User: What surface does this nanobody cover on its target, a DUF2190 family protein from Actinomycetes?

Target: MARTDVATQKIVGTGLAPNMTQPTVDGDVIDSGSVAVMVTNGSGASINVTAQTPAKSAGLDVAENIVAVAAGATQLIGPFPKGTYGQPSGADEGRVYIDYSAQASVTRAVVGF

Starting nanobody: QVQLQESGGGLVQPGGSLRLSCAASGRTDSILFMSWFRQAPGKEREFVATANGLIDIEFYADSVQGRFTVSRDNAKNTVYLQMNSLKPEDTAVYYCAILSASGGLILYLYWGQGTQVTVSS

Co-folded model of the target and the binder:
């Protein structure tokens, strides 16, 4: 029961065709900084992609961290600055947790720029 | 292809404001993000802010959150960076960057020439 460590694929001068793979119910752990998640929703319903903001607490205003991806759409979500999105401690300290509300017919990649 | 032209840089005192503009031309129907980066002397280029015109969401570096606002005018294919409460550490060349897709989702970065922002007494 562990998040998938999704490696950052660097966008280079000749372009990048990202390797898109399906997320799991456990979501992802990714690098912070100048990275983004490319998400393609091939399902028939809208999904939510959430980048956790660990400093938020119940009842407080938070930065927008939930992105709806319409059926058939592709979105680029990010970047994820470490201070806002980085886990505060533990094995994943300084890394970002990404959650997906559905997995079937959904693919994603992490790209760096 | 996409061509980028930045403007609006200059010299300003600490606490002041500037508004940067970046106009995109060419094949603008492939643009996914319009973003701002900056590079201070002797440092690596760093992310500042991104406008995603499809979902009307903005992303910011921690160092500028609450002080800078990115916005986009889709009719003019122009992204703006409103910089308030400027500090000497904001001194850098500010670059506009466009992330585009072509064909089977091949991603490209296009960069402008940069505009100098100097925050100094």
């Amino acid at each position: 029961m562990a998040r998938t460590d999704v490696a950052t694929q660097k966008i280079v001068g000749t372009g990048l065709a990202p390797n898109m793979t399906q997320p799991t119910v456990d979501g992802d752990v990714i690098d912070s900084g100048s990275v983004a998640v490319m998400v393609t929703n091939g399902s028939g319903a809208s999904i939510n992609v959430t980048a956790q903001t660990p400093a938020k607490s119940a009842g407080l205003d938070v930065a927008e961290n939930i992105v709806a991806v319409a059926a058939g759409a592709t979105q680029l979500i990010g970047p994820f600055p470490k201070g806002t999105y980085g886990q505060p401690s533990g094995a994943d300290e300084g890394r970002v947790y990404i959650d997906y509300s559905a997995q079937a017919s959904v693919t994603r990649a992490v790209v760096g720029f | 292809q996409v061509q980028l032209q930045e403007s609006g840089g200059g010299l300003v005192q600490p606490g002041g404001s500037l508004r940067l503009s970046c106009a995109a031309s060419g094949r603008t129907d492939s643009i996914l993000f319009m973003s701002w980066f900056r590079q201070a002397p002797g440092k690596e280029r760093e992310f500042v802010a991104t406008a995603n015109g499809l979902i009307d969401i903005e992303f910011y570096a921690d160092s500028v959150q609450g002080r800078f606002t990115v916005s986009r005018d889709n009719a003019k294919n122009t992204v703006y960076l409103q910089m308030n409460s400027l500090k000497p550490e904001d001194t850098a060349v500010y670059y506009c960057a466009i992330l585009s897709a072509s064909g089977g989702l091949i991603l490209y970065l296009y960069w402008g020439q940069g505009t100098q922002v100097t925050v100094s007494s």

Model: It covers a largely nonpolar face: target strands bearing Ala36, Met38, Leu76 and Val111, and loops bearing Ile11, Gly15, Pro79 and Phe113. Nanobody numbering is sequential along the chain. All structures and binding outcomes here are computed estimates, and none has been measured.

User: What does p.Ile57Val do in the nanobody's CDR2?

Model: Ile57 only grazes target Val67, and the swap is predicted to be harmless. Valine makes no steady contact, so the lost methyl group probably contributes little. The starting design remains the current lead.

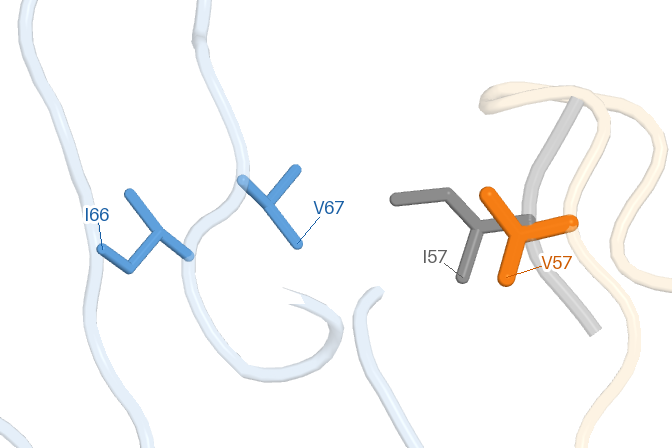
The p.Ile57Val swap near target Ile66 and Val67, with the old side chain gray, the new one orange and target residues blue. Here and below, any dashes link polar atoms that lie close in one sampled model; the text counts only contacts that most of the models share.

User: How about p.Leu105Val/p.Ile106Thr in CDR3?

Model: Leu105 rests against target Met38, and Ile106 against target Gly15. Predicted affinity is about the same, so neither swap is kept. Val105 only brushes the target, Thr106 still covers Gly15, and binder Phe59 gains target Tyr85. Both positions seem to tolerate smaller side chains.

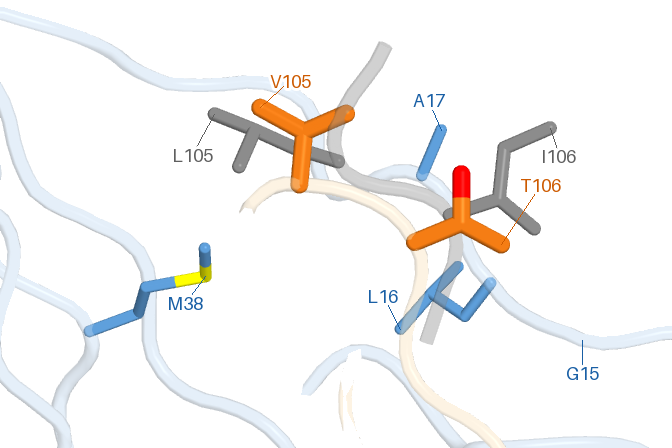
The p.Leu105Val/p.Ile106Thr swaps with target Gly15, Leu16, Ala17 and Met38.

User: And p.Ile57Ser?

Model: Removing the isoleucine that skims target Val67 this time brings a predicted gain, giving a new current lead. Serine has no steady contact, but binder Asn52 adds a hydrogen bond to the target's Gly78 backbone, while binder Leu107 leaves target Met38. The benefit may be indirect, through how CDR2 settles.

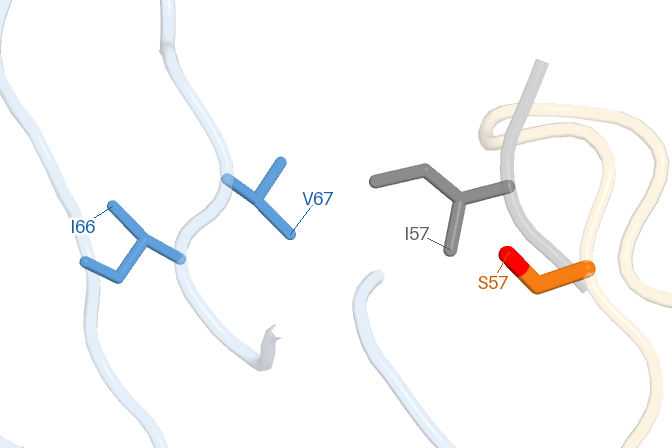
The p.Ile57Ser swap near target Ile66 and Val67.

User: What happens with p.Leu109Phe?

Model: Leu109, in CDR3, lies against target Phe113. The swap is predicted to impair binding and is dropped. Phenylalanine keeps that partner and binder Leu107 regains target Met38, so the contacts don't explain the loss.

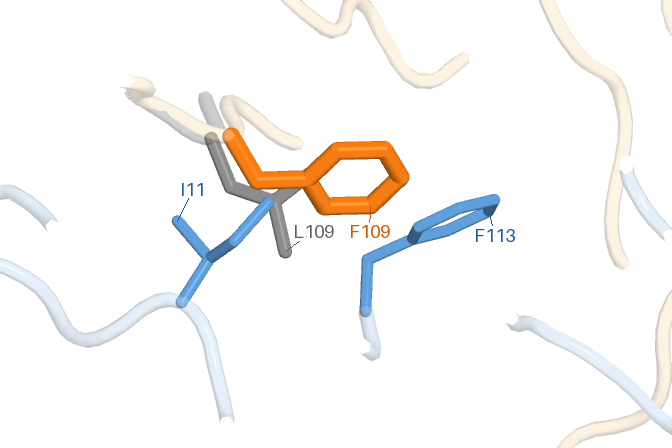
The p.Leu109Phe swap with target Ile11 and Phe113.

User: What about p.Leu99Phe?

Model: Leu99 of CDR3 sits against target Ile11 and Leu76. A large loss is predicted, so leucine stays. The ring keeps both partners and adds target Phe113, but binder Phe33, Phe37 and Leu54 lose target Phe113, Ser34 and Leu76, respectively. The extra bulk probably displaces its neighbors.

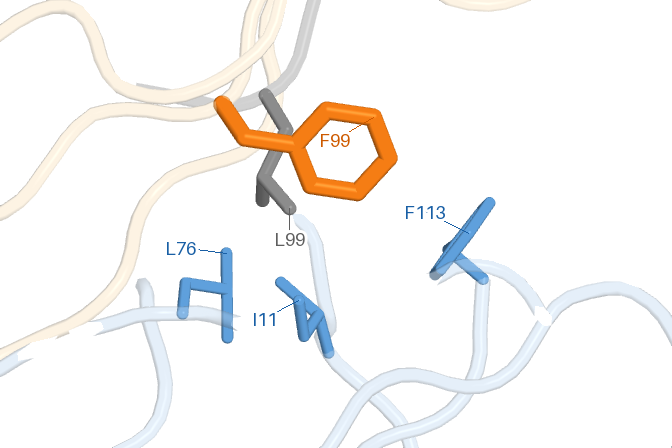
The p.Leu99Phe swap with target Ile11, Leu76 and Phe113.

User: How does p.Tyr108Ala/p.Leu109Phe fare?

Model: Tyr108 covers target Thr14 and Gly15, while Leu109 meets target Phe113. The pair is expected to reduce affinity sharply and is discarded. Ala108 hardly reaches Gly15, Phe109 adds target Ile11, and binder Phe37, Leu54 and Met-sized neighbor Ile55 each lose a contact. Phe109 alone costs less, which suggests the tyrosine's cover of that loop matters.

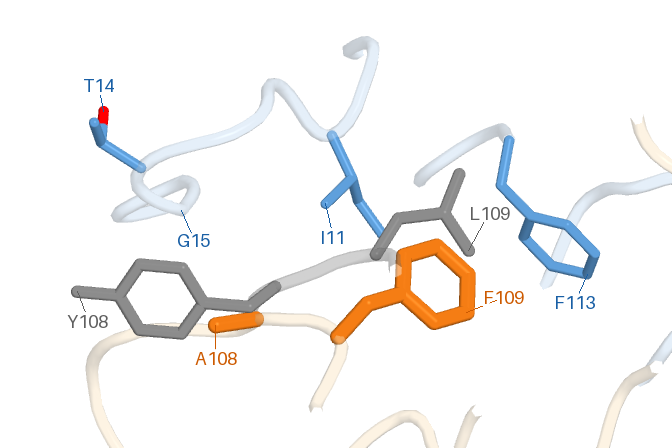
The p.Tyr108Ala/p.Leu109Phe swaps with target Ile11, Thr14, Gly15 and Phe113.

User: And p.Leu105Phe?

Model: In the current lead, Leu105 only brushes target Leu16, Ala17 and Pro18. The swap is predicted to improve binding and is carried forward with Ser57. Phenylalanine touches the same residues just as lightly, so the contacts offer no clear explanation.

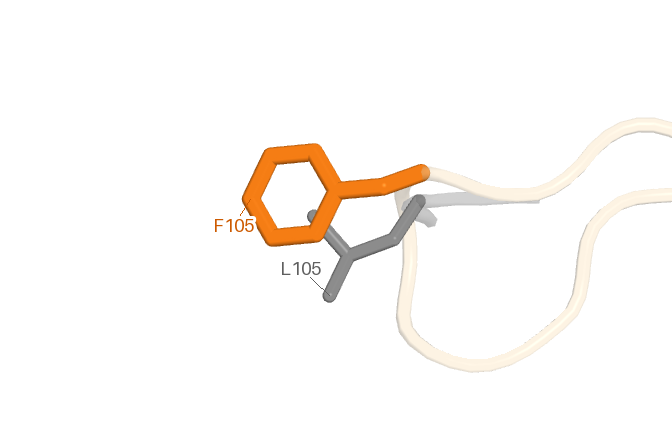
The p.Leu105Phe swap, with no target residue close enough to be drawn.

User: What does p.Ile55Met/p.Ser57Arg do in CDR2?

Model: Ile55 leans on target Val67, and Ser57 has no steady partner. Predicted affinity is higher, and both swaps join the current lead. Met55 lies against target Ile77, while Arg57 grazes target Asn65. The backbone of binder Leu54 gains a hydrogen bond to target Gln75, and binder Leu107 recovers target Met38. CDR2 may fit the strand better, though neither swap can be credited alone.

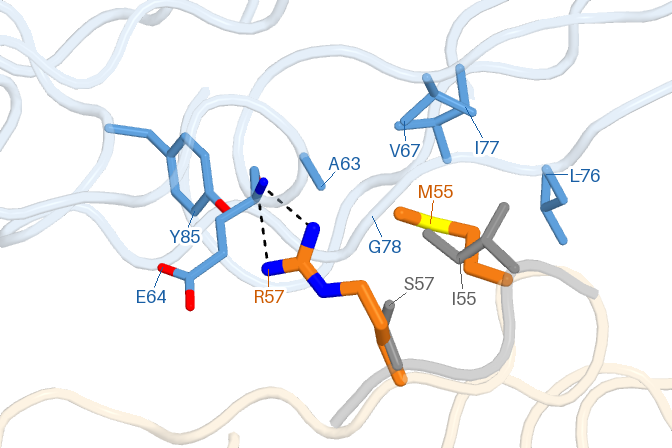
The p.Ile55Met/p.Ser57Arg swaps with nearby target residues, including Glu64, Val67 and Ile77.

User: What about p.Asn52Pro in the same loop?

Model: Asn52 hydrogen-bonds to the backbone of target Leu76 and Gly78. The swap is predicted to be very harmful and is not kept. Proline makes no steady contact, and although binder Met55 gains target Gly78, binder Asp62 loses its bond to the target's Gly83 backbone. Proline cannot donate hydrogen bonds and restricts the loop, which likely removes an anchor.

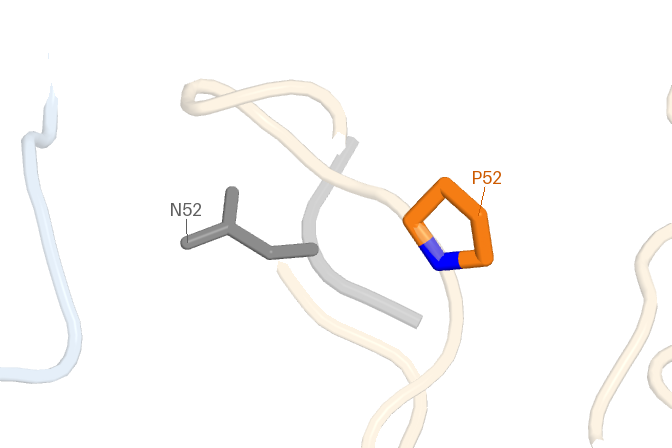
The p.Asn52Pro swap, with the old binder laid onto the new pose and no target residue close enough to be drawn.

User: How does p.Arg57Asn turn out?

Model: Arg57 makes only glancing contact with target Asn65. Predicted affinity is much lower, so arginine stays. Asparagine has no steady partner, binder Asn52 loses both its backbone partners, and binder Leu54 loses its bond to target Gln75. Since serine also lacks a partner yet is favored over isoleucine, position 57 probably acts through the seating of CDR2.

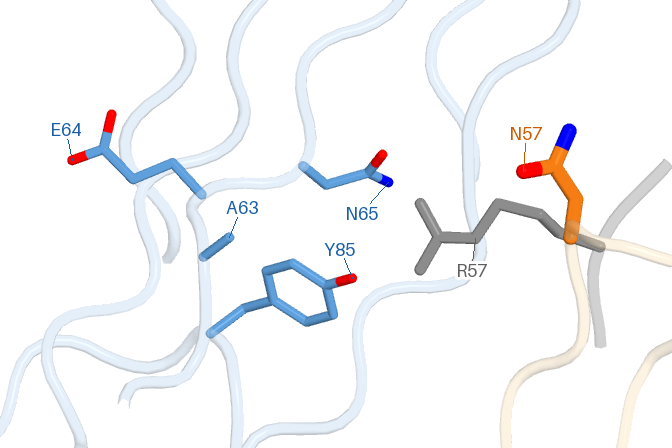
The p.Arg57Asn swap near target Ala63, Glu64, Asn65 and Tyr85.

User: And p.Leu99Trp?

Model: Leu99 now nestles against target Ile11 and Phe113. The swap brings a large predicted loss and is dropped. Tryptophan additionally reaches target Val35, Ala36 and Val111, but binder Phe33 loses target Phe113 and binder Leu54 loses target Gln75. As with phenylalanine, a larger side chain seems to win contacts at the expense of the surrounding fit.

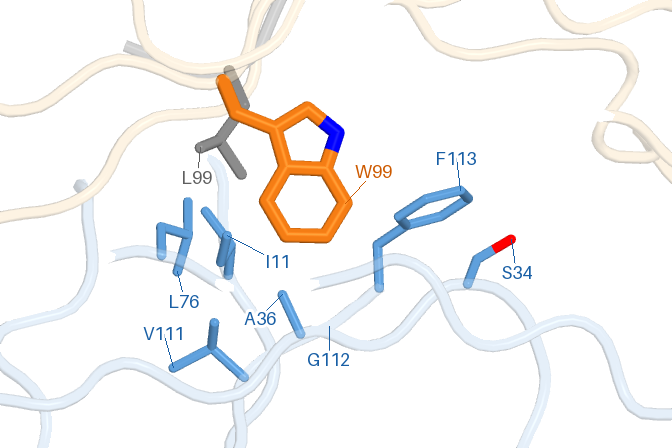
The p.Leu99Trp swap with surrounding target residues, including Ile11, Ala36, Val111 and Phe113.

User: What happens with p.Arg57Tyr/p.Phe59Leu?

Model: Arg57 skims target Asn65, and Phe59, also in CDR2, lies over target Gly78 and Pro79. Together the swaps are predicted to impair binding severely, leaving the current lead unchanged. Tyr57 hydrogen-bonds to the Gly78 backbone, while Leu59 shifts to target Pro81 and Tyr85. Binder Leu54 and Asp62 lose their bonds to target Gln75 and Gly83. A flat ring may suit the glycine-proline surface better, but either swap could be responsible.

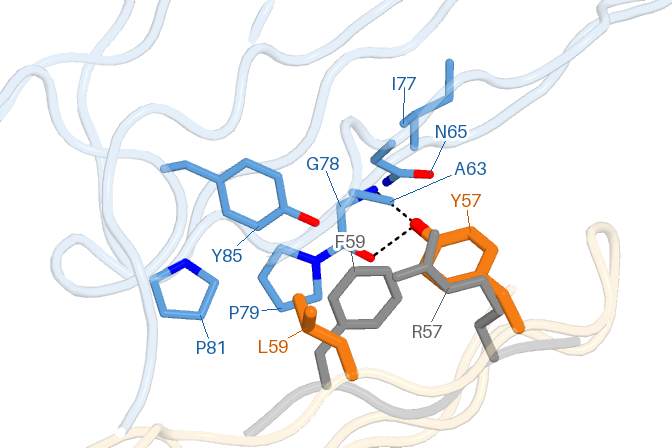
The p.Arg57Tyr/p.Phe59Leu swaps with nearby target residues, including Gly78, Pro79, Pro81 and Tyr85.

User: How about p.Ile106Met?

Model: Ile106 rests on target Gly15. Little change in affinity is expected, and isoleucine stays. Methionine extends to target Leu16 and Ala17, while binder Phe105 and Leu107 lose target Thr74 and Met38, respectively. These changes may cancel, and the earlier threonine also suggests a permissive position.

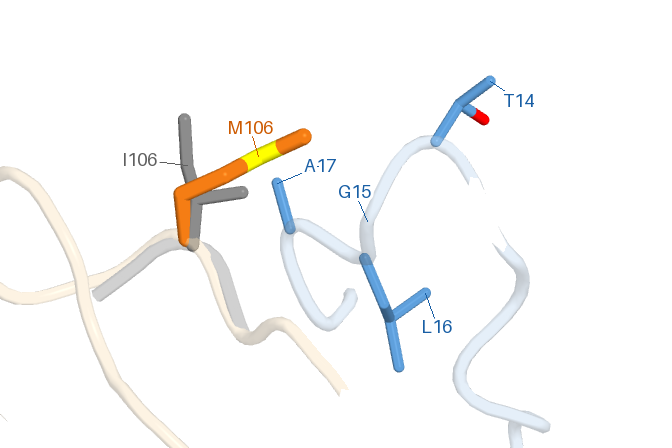
The p.Ile106Met swap with target Thr14, Gly15, Leu16 and Ala17.

User: What does p.Tyr108Pro do?

Model: Tyr108 spreads across target Thr14 and Gly15. The swap is expected to reduce affinity greatly and is set aside. Proline scarcely reaches either residue, and binder Leu107, Phe105 and Leu54 lose contacts too. Like alanine, it probably offers too little surface for this loop, and it may also distort CDR3.

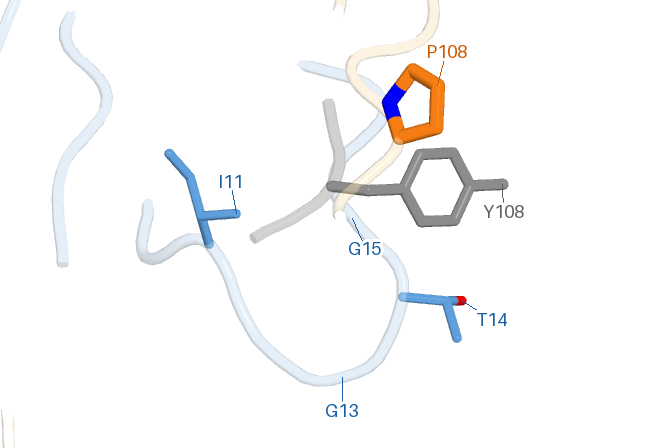
The p.Tyr108Pro swap with target Ile11, Gly13, Thr14 and Gly15.

User: And p.Leu54Gln in CDR2?

Model: Leu54 lies along target Gln75 and Leu76, with its backbone hydrogen-bonded to Gln75. The swap is predicted to be neutral and is not carried forward. Glutamine touches both residues but bonds to the Leu76 backbone instead, while binder Leu107 loses target Met38. One hydrogen bond plausibly substitutes for the other.

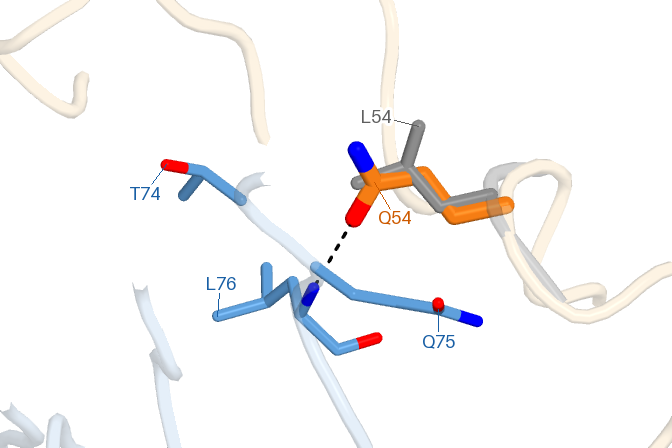
The p.Leu54Gln swap with target Thr74, Gln75 and Leu76.

User: What about p.Phe59Val/p.Leu107Trp?

Model: Phe59 covers target Gly78 and Pro79. Leu107 fits among target Ile11, Pro18, Met38 and Val111, and shares a backbone hydrogen bond with target Leu16. The pair gives a large predicted loss and is discarded. Val59 meets target Pro79 and Pro81. Trp107 keeps the backbone bond but trades Ile11 and Val111 for target Leu76. Binder Asn52 and Leu54 each lose a hydrogen bond. Valine may be too small or tryptophan too large; this step cannot separate them.

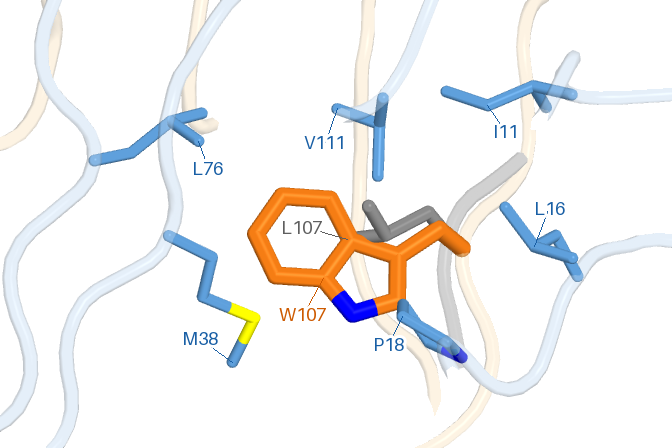
The p.Leu107Trp swap with target Ile11, Leu16, Pro18, Met38, Leu76 and Val111.

User: Which design comes out best overall?

Model: The one carrying p.Ile55Met/p.Ile57Arg/p.Leu105Phe relative to the start. Its predicted binding is far better, and its modelled interface is confident, with Phe105 against target Met38 and Thr74.

Final nanobody: QVQLQESGGGLVQPGGSLRLSCAASGRTDSILFMSWFRQAPGKEREFVATANGLMDREFYADSVQGRFTVSRDNAKNTVYLQMNSLKPEDTAVYYCAILSASGGFILYLYWGQGTQVTVSS

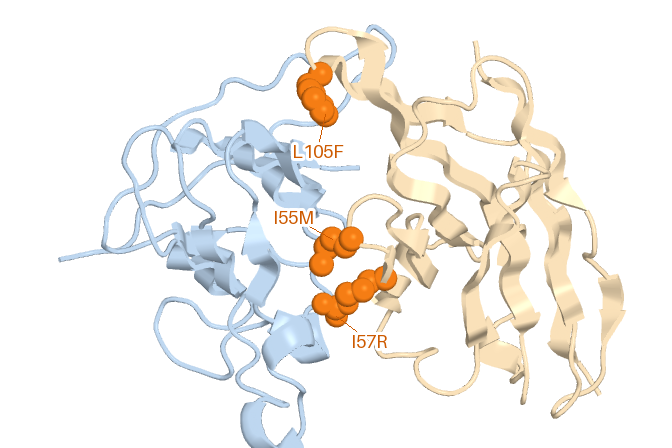
The whole final complex, with the target pale blue, the binder pale orange and side chains that differ from the start as orange spheres.

User: So what does this target want from a binder?

Model: The predictions favor close nonpolar packing, held by hydrogen bonds to the target's backbone. In CDR3, they favor leucine at 99 and 109, against target Ile11 and Phe113, a broad tyrosine at 108 over target Thr14 and Gly15, and phenylalanine at 105. In CDR2, they favor Asn52 bonding to target Leu76 and Gly78, and Met55 together with Arg57. Binder Phe59 and Leu107 appear worth keeping, though they change only in paired swaps. Binder Phe33, Phe37 and Phe47 line the interface but are untested, while positions 54 and 106 accept the alternatives tried.

The predictions argue against aromatic rings at binder positions 99 and 109, proline at 52, alanine or proline at 108, and asparagine at 57. Extra contacts at one position are a poor guide when its neighbors lose theirs.